Client: The target is an RNA polymerase sigma-70 region 4 domain-containing protein: MTREKLEEYKSKKDEIHELQQKLQHLGEGDSLIGNDVILDYQTGYPRPQSIVGYDYLKEQHLKNKWQHNLDKLTVECIEVELWIEEIPDSLTRRIFRMRYIDGKSQEEVGKAVHMSQSNVSRKIENYINLHKMHKKV

The starting nanobody, numbered sequentially along its chain, is: EVQLVESGGGLVQPGGSLTLSCAASGFTSPPYLMAWYRQAPGKKRELVAGVTNLGLTFYMDSVKGRFTISRDNAKNSVYLQMNSLRAEDTAVYYCAAINIVDFDKPYWGQGTLVTVSS

The predicted pose of the binder on its target:
């Protein structure tokens, strides 16, 4: 587990929520844009095929990209969550959860666990460095 | 209605193997995420392994290299191959599925008991 992966968690979690909302609307077949366009342009009407076909292909391409990104981000976020919840020391586990899952500053974490910000920072760094050596057990 | 049915639990000796199966029904499209959780007596439920719709997998550290998750989207089924079983793997194993529509509310099976004892 790297500091970079821990620090990216919050942004990735936010992107997951955004992608889930986008896919939820498309997955129901009730996209305000796509469904209205499809219903207005029936296949029995001699409309330019490029209008209807292009909208369908564009929607499928976006859906595929969003699904791929969602799956990748989901695994990355779950791996961070698992690593934190598997921390054996209760105090250390609370510090990492507050800092990286809850998004609290090191100062806010320090207040919650009755430690200085510098001691919080040192504990995080020491734990990450120690477990780099043992990650492949 | 959505249902998850686990099977394959039982009594096994340490070092033994089991394959858990979970059949999902009632979904209109394949679930976004399927996973196995377990709960030992007196402990909270914990994530063991999972697999996404595109086949990306993840595992808790203590089961890596021993357990293998796989998924058949055509059958809406997930499998957990458990090898080199240890006493600490004793738990009720629950299948879970997460739908895009209700991503905050996983669907759960009733569970299947795995006991690892000599």
């Amino acid at each position: 587990m790297t500091r970079e992966k821990l620090e990216e968690y919050k942004s990735k979690k936010d992107e997951i929520h955004e992608l889930q909302q986008k896919l939820q609307h498309l997955g129901e077949g009730d996209s305000l844009i796509g469904n209205d366009v499809i219903l207005d342009y029936q296949t029995g009407y001699p409309r330019p095929q490029s209008i209807v076909g292009y909208d369908y292909l564009k929607e499928q391409h976006l859906k595929n990209k969003w699904q791929h990104n969602l799956d990748k981000l989901t695994v990355e976020c779950i791996e961070v969550e698992l690593w934190i919840e598997e921390i054996p020391d209760s105090l250390t586990r609370r510090i990492f959860r507050m800092r990286y899952i809850d998004g609290k500053s090191q100062e806010e974490v320090g207040k919650a666990v009755h430690m200085s910000q510098s001691n919080v920072s040192r504990k995080i760094e020491n734990y990450i460095n120690l477990h780099k050596m043992h990650k492949k057990v | 209605e959505v249902q998850l049915v686990e099977s394959g639990g039982g009594l096994v000796q340490p070092g033994g193997s089991l394959t858990l199966s979970c059949a999902a029904s009632g979904f209109t499209s394949p679930p976004y995420l399927m996973a196995w959780y377990r709960q030992a007596p007196g402990k909270k439920r914990e994530l063991v392994a999972g697999v996404t719709n595109l086949g990306l997998t993840f595992y808790m550290d203590s089961v890596k290299g021993r357990f293998t998750i796989s998924r058949d989207n055509a059958k809406n089924s997930v499998y957990l191959q458990m090898n080199s079983l240890r006493a600490e793997d004793t738990a009720v194993y629950y299948c879970a599925a997460i739908n895009i529509v209700d991503f905050d509310k996983p669907y759960w099976g009733q569970g299947t008991l795995v006991t690892v004892s000599s």

Consultant: All structures and binding changes here are computed predictions, not laboratory measurements.

Client: What happens with T52M and L56W together in the binder's CDR2?

Consultant: T52 hydrogen-bonds to target D71, and L56 lies against target D71, K72 and V75. Predicted affinity falls sharply, so the starting design remains the running best. No reliable bound arrangement emerges. The larger side chains may crowd the target helix, though neither can be blamed alone.

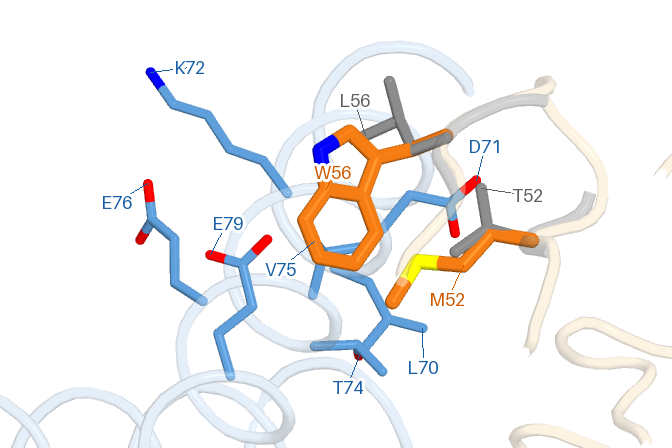
T52M and L56W overlaid on the earlier pose near target D71, K72 and V75, with old side chains gray, new ones orange and target residues blue. These views use one predicted model apiece and draw its polar contacts as dashes; the text follows the consensus of the predictions, so the two can differ.

Client: What about F58V in CDR2 with I98G in CDR3?

Consultant: F58 rests on target V75 and I78, while I98 has no consistent partner. This design is a better predicted binder and becomes the running best. V58 touches target I78 and E79. Binder Y32 now reaches target Q67, and binder V101 meets target L70 and T74, while binder I100 and F103 leave target L23 and Q20. The nanobody may settle differently against the helix, but this design cannot separate the two mutations.

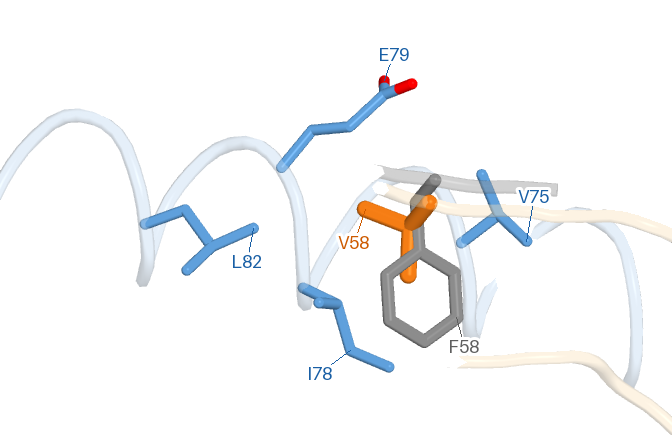
F58V beside target V75, I78, E79 and L82.

Client: And F103L, in CDR3?

Consultant: F103 no longer has a lasting target contact. Predicted affinity is essentially unchanged, and the mutation is not kept. Leucine also stays clear of the target, which probably explains the indifference.

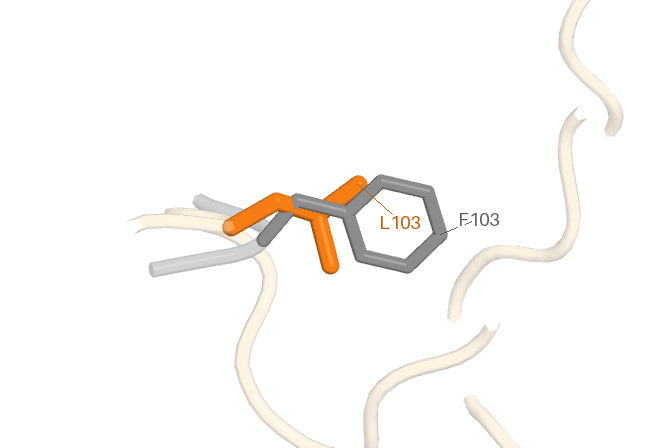
F103L, with no target residue close enough to show.

Client: How does T52H fare?

Consultant: The threonine sits against target D71 and hydrogen-bonds to it. Histidine is predicted to impair binding severely, so T52 stays. The design has no dependable pose. My inference is that a small hydroxyl-bearing side chain fits beside the aspartate, whereas a ring is too bulky, even one able to hydrogen-bond.

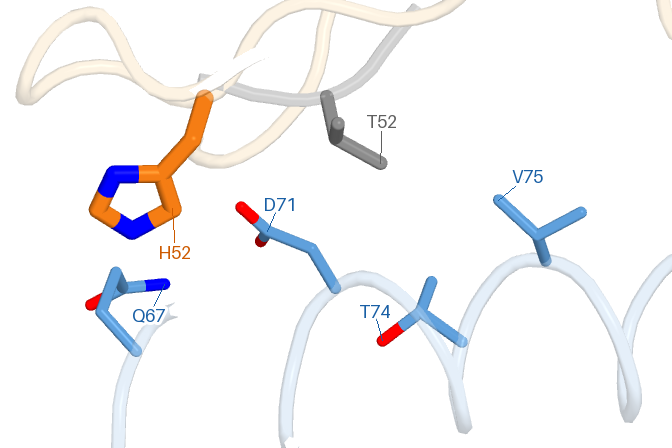
T52H near target Q67, D71, T74 and V75.

Client: Suppose Y32P in CDR1 is combined with T52E?

Consultant: Y32 touches target Q67 and L70, and T52 bonds to target D71. Predicted affinity is far lower, and both mutations are dropped. The binder cannot be placed with confidence. Glutamate could repel the aspartate, and proline could distort CDR1, but their shares are unknown.

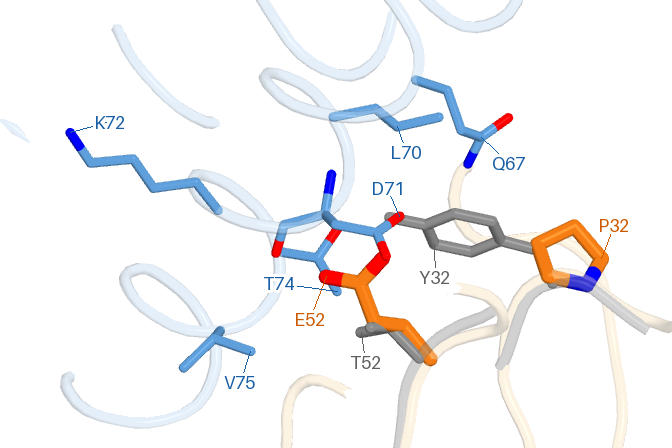
Y32P and T52E overlaid on the earlier pose near target Q67, L70 and D71.

Client: What does V58M do?

Consultant: V58 contacts target I78 and E79. Predicted affinity decreases steeply, so valine stays. There is no trustworthy pose from which to read new contacts. Methionine is also hydrophobic, so the trouble may be its length or flexibility where a short, branched side chain fits.

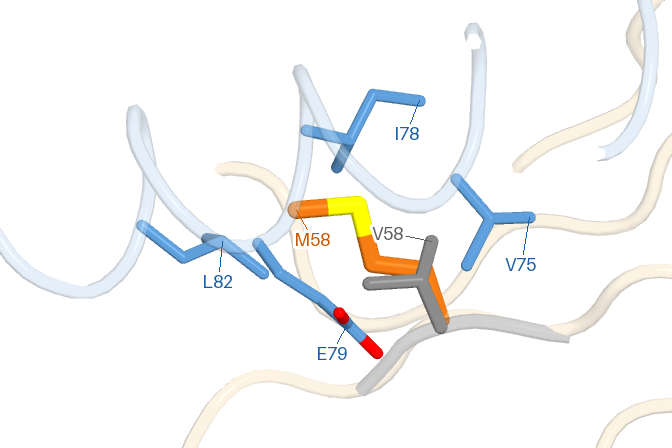
V58M overlaid on the earlier pose beside target V75, I78 and E79.

Client: How about V101Y, in CDR3?

Consultant: V101 nestles against target I16, L70 and T74. Predicted affinity holds about level, and the running best stands. The tyrosine meets target Q24 instead, and binder D102 loses a salt bridge to target K13. The loop seems to trade one set of contacts for another without net gain.

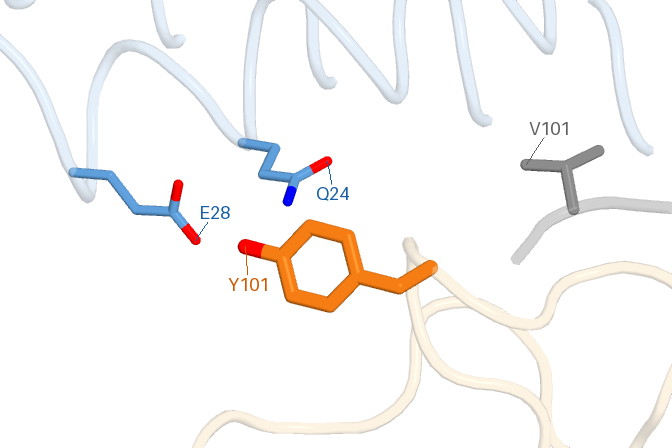
V101Y near target Q24 and E28, with the old binder overlaid on the new pose.

Client: What comes of Y32Q?

Consultant: Y32 leans on target Q67 and L70. Predicted affinity rises, making this design the running best. Glutamine keeps the L70 contact and hydrogen-bonds to target Q67, D71 and T74. Binder T52 gains contact with target T74, and binder N53 with target Q67, although binder V101 leaves target L70. A slimmer side chain that both donates and accepts hydrogen bonds probably suits this largely polar patch.

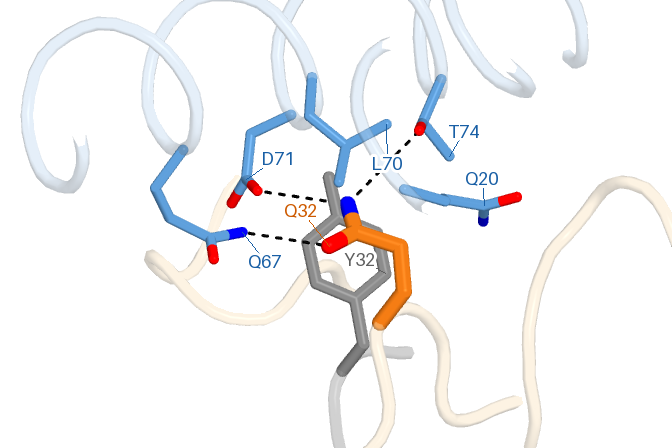
Y32Q among target Q67, L70, D71 and T74.

Client: And V58F, restoring the original residue?

Consultant: In the running best, V58 touches target I78. The reversal gives a much poorer predicted binder and is discarded. Phenylalanine covers target V75 and I78 again, but binder Q32 loses its bonds to target Q67 and D71 and its contact with L70. The ring may shift the nanobody enough to disturb CDR1. This isolates the value of valine, at least with Q32 present.

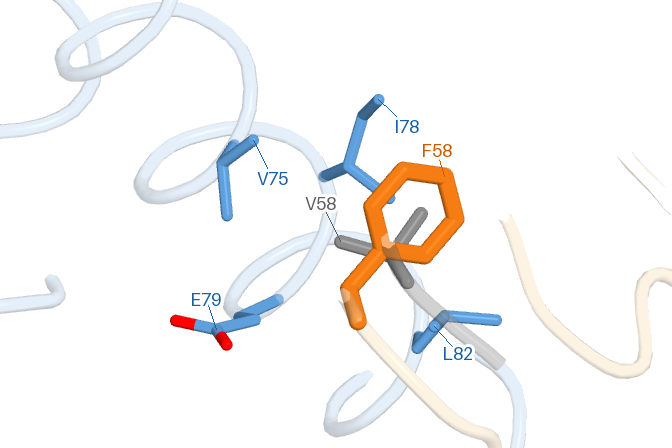
V58F beside target V75, I78, E79 and L82.

Client: What is the effect of I100T in CDR3?

Consultant: I100 lies against target I16 and T74. Predicted affinity stays about the same, and the mutation is not carried forward. Threonine only grazes target Q20, which suggests that the isoleucine's packing contributes little.

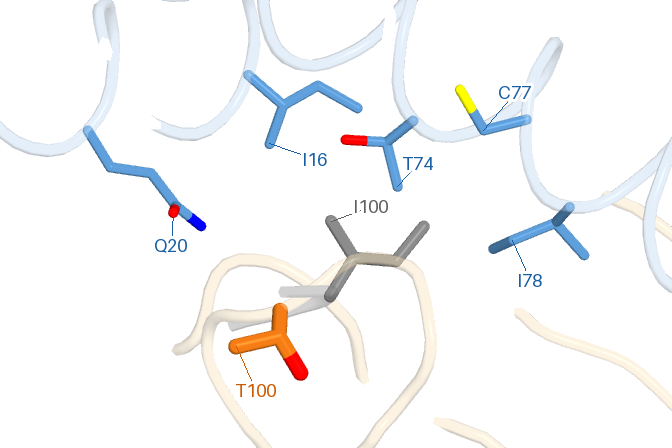
I100T near target I16, Q20 and T74.

Client: And I100Y at the same position?

Consultant: Again the isoleucine starts against target I16 and T74. Tyrosine is predicted to improve binding and joins the running best. It keeps those partners, extends to target K13, C77, I78 and E81, and hydrogen-bonds to E81. Binder Q32 gives up its bond to target D71. The ring likely fills space between the helices that isoleucine and threonine leave open, with its hydroxyl reaching the carboxylate.

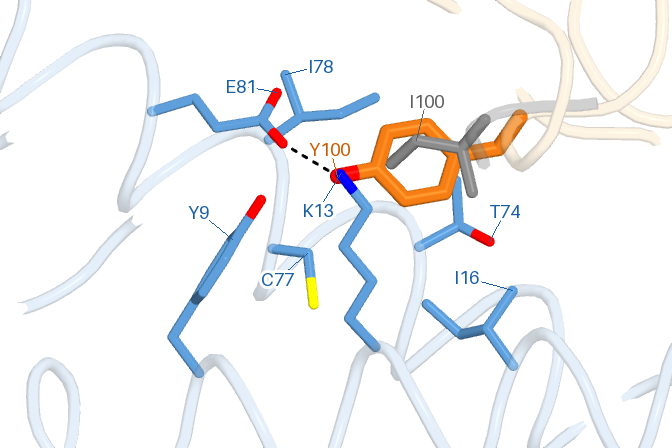
I100Y among target K13, I16, T74, C77, I78 and E81.

Client: How do Q32F and V58Y do together?

Consultant: Q32 now simply rests on target L70, and V58 on target I78. Predicted affinity falls a long way, so neither mutation is kept. F32 touches target L70, D71 and T74, and Y58 touches target V75 and I78. Binder L33 loses target I78, binder T52 loses target T74, and binder N53 loses its backbone bond to target D71. The rings may hold their neighbors off the helix.

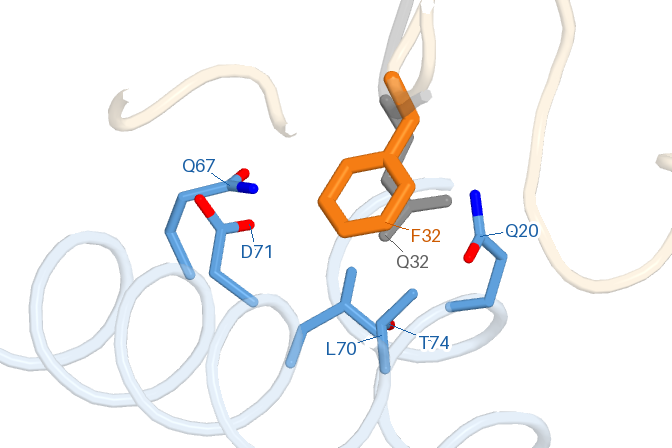
Q32F near target L70, D71 and T74.

Client: What about L56E?

Consultant: L56 lies along target D71 and K72. Predicted affinity is much lower, and leucine stays. No convincing complex is predicted. Although glutamate might pair with the lysine, it would also put negative charge beside the aspartate and remove nonpolar packing, which plausibly costs more.

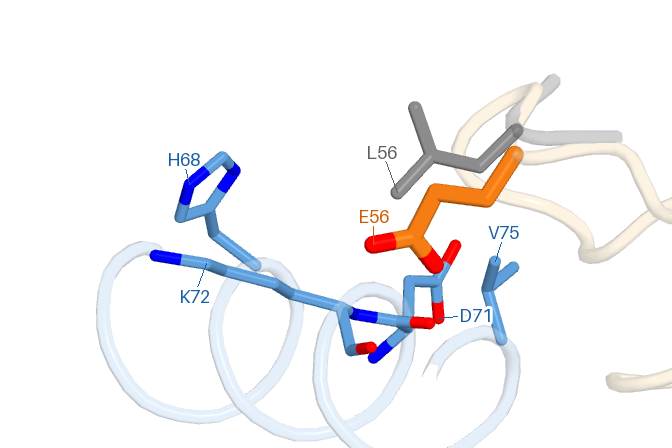
L56E overlaid on the earlier pose near target H68, D71, K72 and V75.

Client: What if Q32Y accompanies V58Y?

Consultant: Q32 and V58 contact target L70 and I78, respectively. This design is a far poorer predicted binder and is set aside. Y32 hydrogen-bonds to target D71, T74 and the L70 backbone, while Y58 meets target V75 and I78. Yet binder L33, T52 and N53 lose the same contacts as with Q32F and V58Y. New hydrogen bonds apparently cannot offset a disturbed fit. The shared V58Y is a reasonable suspect given V58F, but it is not isolated.

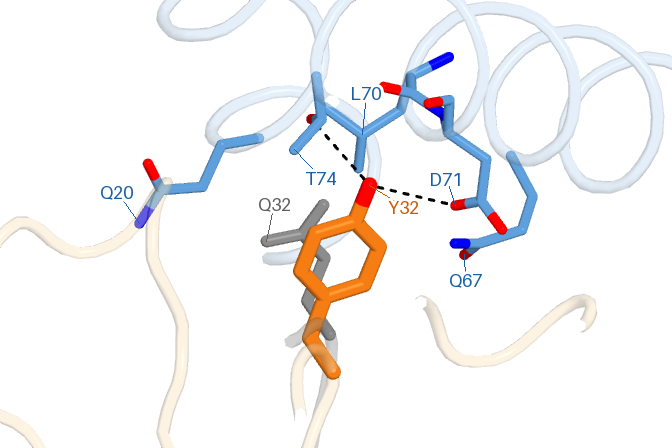
Q32Y near target Q67, L70, D71 and T74.

Client: How does L33K in CDR1 turn out?

Consultant: L33 sits against target I78. Predicted affinity decreases greatly, so the running best keeps leucine. Lysine only brushes I78, and binder L56 shifts from target K72 to V75. A charged side chain is probably a poor replacement against this hydrophobic spot.

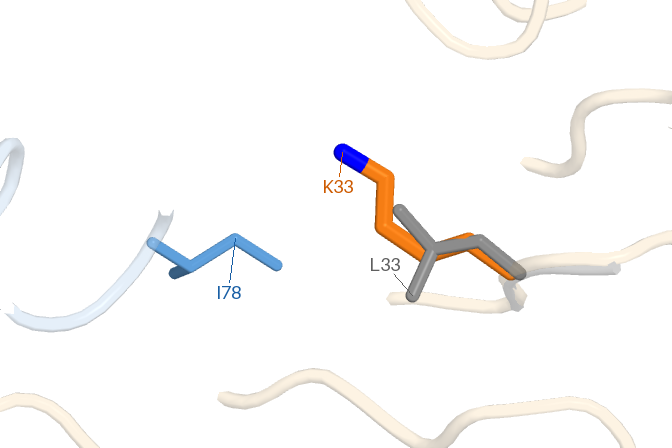
L33K beside target I78.

Client: And N53R, in CDR2?

Consultant: N53 hydrogen-bonds to target D71 through its backbone. Predicted affinity hardly moves, and asparagine is retained. Arginine preserves that bond and adds one to target Q67. The extra bond may only repay the cost of ordering a long, flexible side chain.

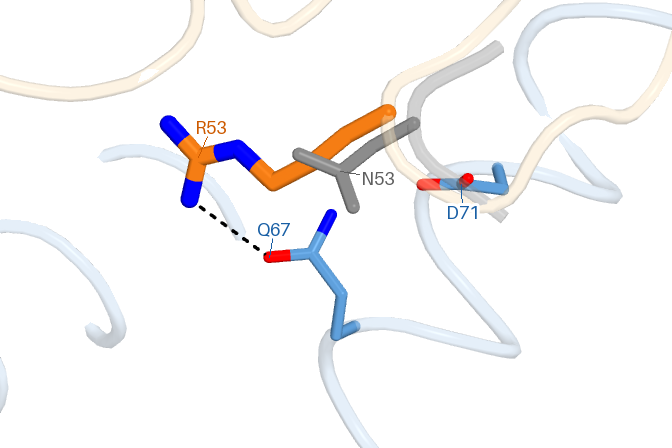
N53R beside target Q67 and D71.

Client: What about N53T?

Consultant: The asparagine's contact is still that backbone bond to target D71. This design is a comparable predicted binder, leaving the running best as it is. Threonine makes the same bond, so the main chain appears to matter more here than the side chain.

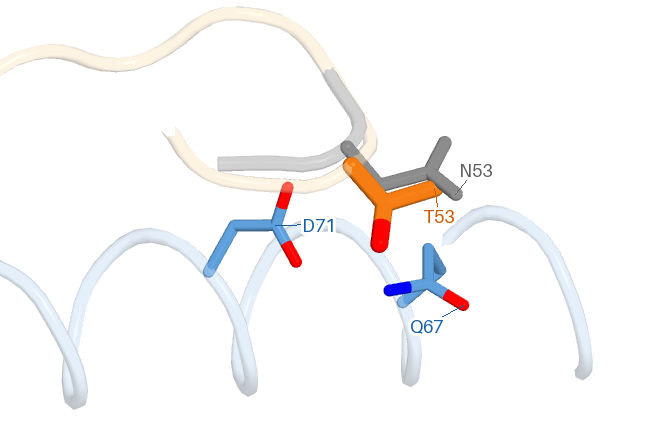
N53T beside target Q67 and D71.

Client: What happens with L54K and V58L, both in CDR2?

Consultant: L54 touches target Q67, H68 and D71, with a backbone bond to D71, and V58 touches target I78. The pair is predicted to impair binding heavily and is not adopted. K54 finds no stable partner, L58 merely skims target L82, and binder T52 loses target T74. CDR2 seems to loosen from the helix, and either mutation could be responsible.

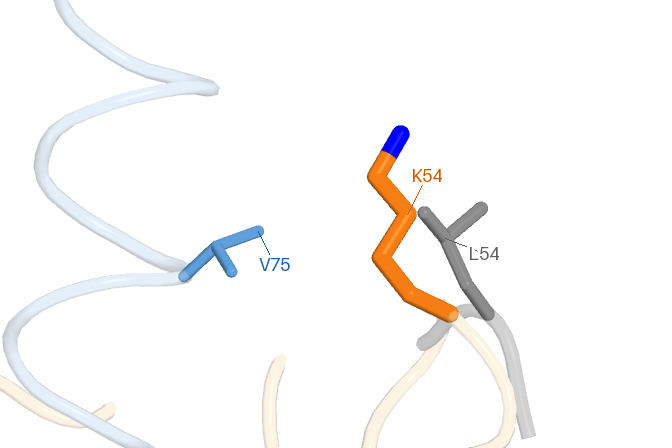
L54K near target V75, with the old binder overlaid on the new pose.

Client: Which design is best overall?

Consultant: The one carrying Y32Q, F58V, I98G and I100Y. Its predicted affinity is far higher than the starting design's, and its interface is modelled with confidence. Its sequence is: EVQLVESGGGLVQPGGSLTLSCAASGFTSPPQLMAWYRQAPGKKRELVAGVTNLGLTVYMDSVKGRFTISRDNAKNSVYLQMNSLRAEDTAVYYCAAGNYVDFDKPYWGQGTLVTVSS

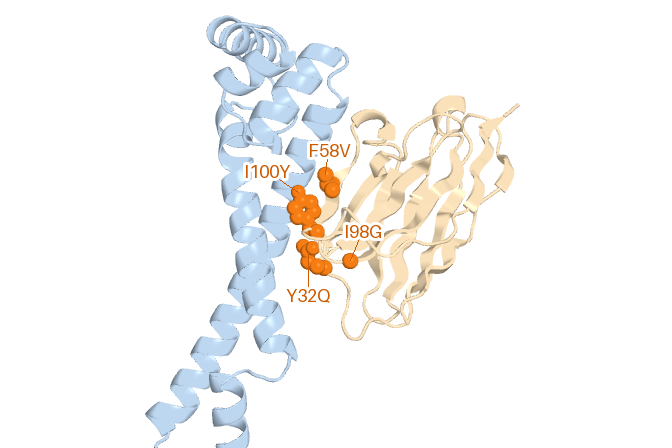
The whole final complex, with the target pale blue, the binder pale orange and side chains that differ from the start as orange spheres.

Client: So what does this target want from a binder?

Consultant: The predictions favor a close fit along the target's helical stretch from Q67 to E86. Target D71 is the polar anchor, accepting hydrogen bonds from binder T52 and the backbones of N53 and L54. That suggests keeping a small hydroxyl side chain at binder position 52 and leucines at 54 and 56, while 53 tolerates variety. Target I78 is the hydrophobic anchor, best matched by binder L33 and a compact V58. In the framework, binder L47 and D61 meet target L82 and E86, though no mutation tests them.

At binder position 32, the predictions favor glutamine over tyrosine, although its hydrogen bonds do not persist in the final model. At 100, they favor a tyrosine that spans the helices and bonds to target E81. Beside it, binder N99 bonds to target Q20, and binder V101 touches target I16 and H17. Whether G98 contributes remains unresolved.

The predictions disfavor bulk at binder positions 52 and 58, lysine at 33 and glutamate at 56. Proline at 32 and lysine at 54 are suspect, but appear only in pairs. Extra size helps predicted affinity at 100, where there seems to be room, while at 58 it comes with lost contacts elsewhere.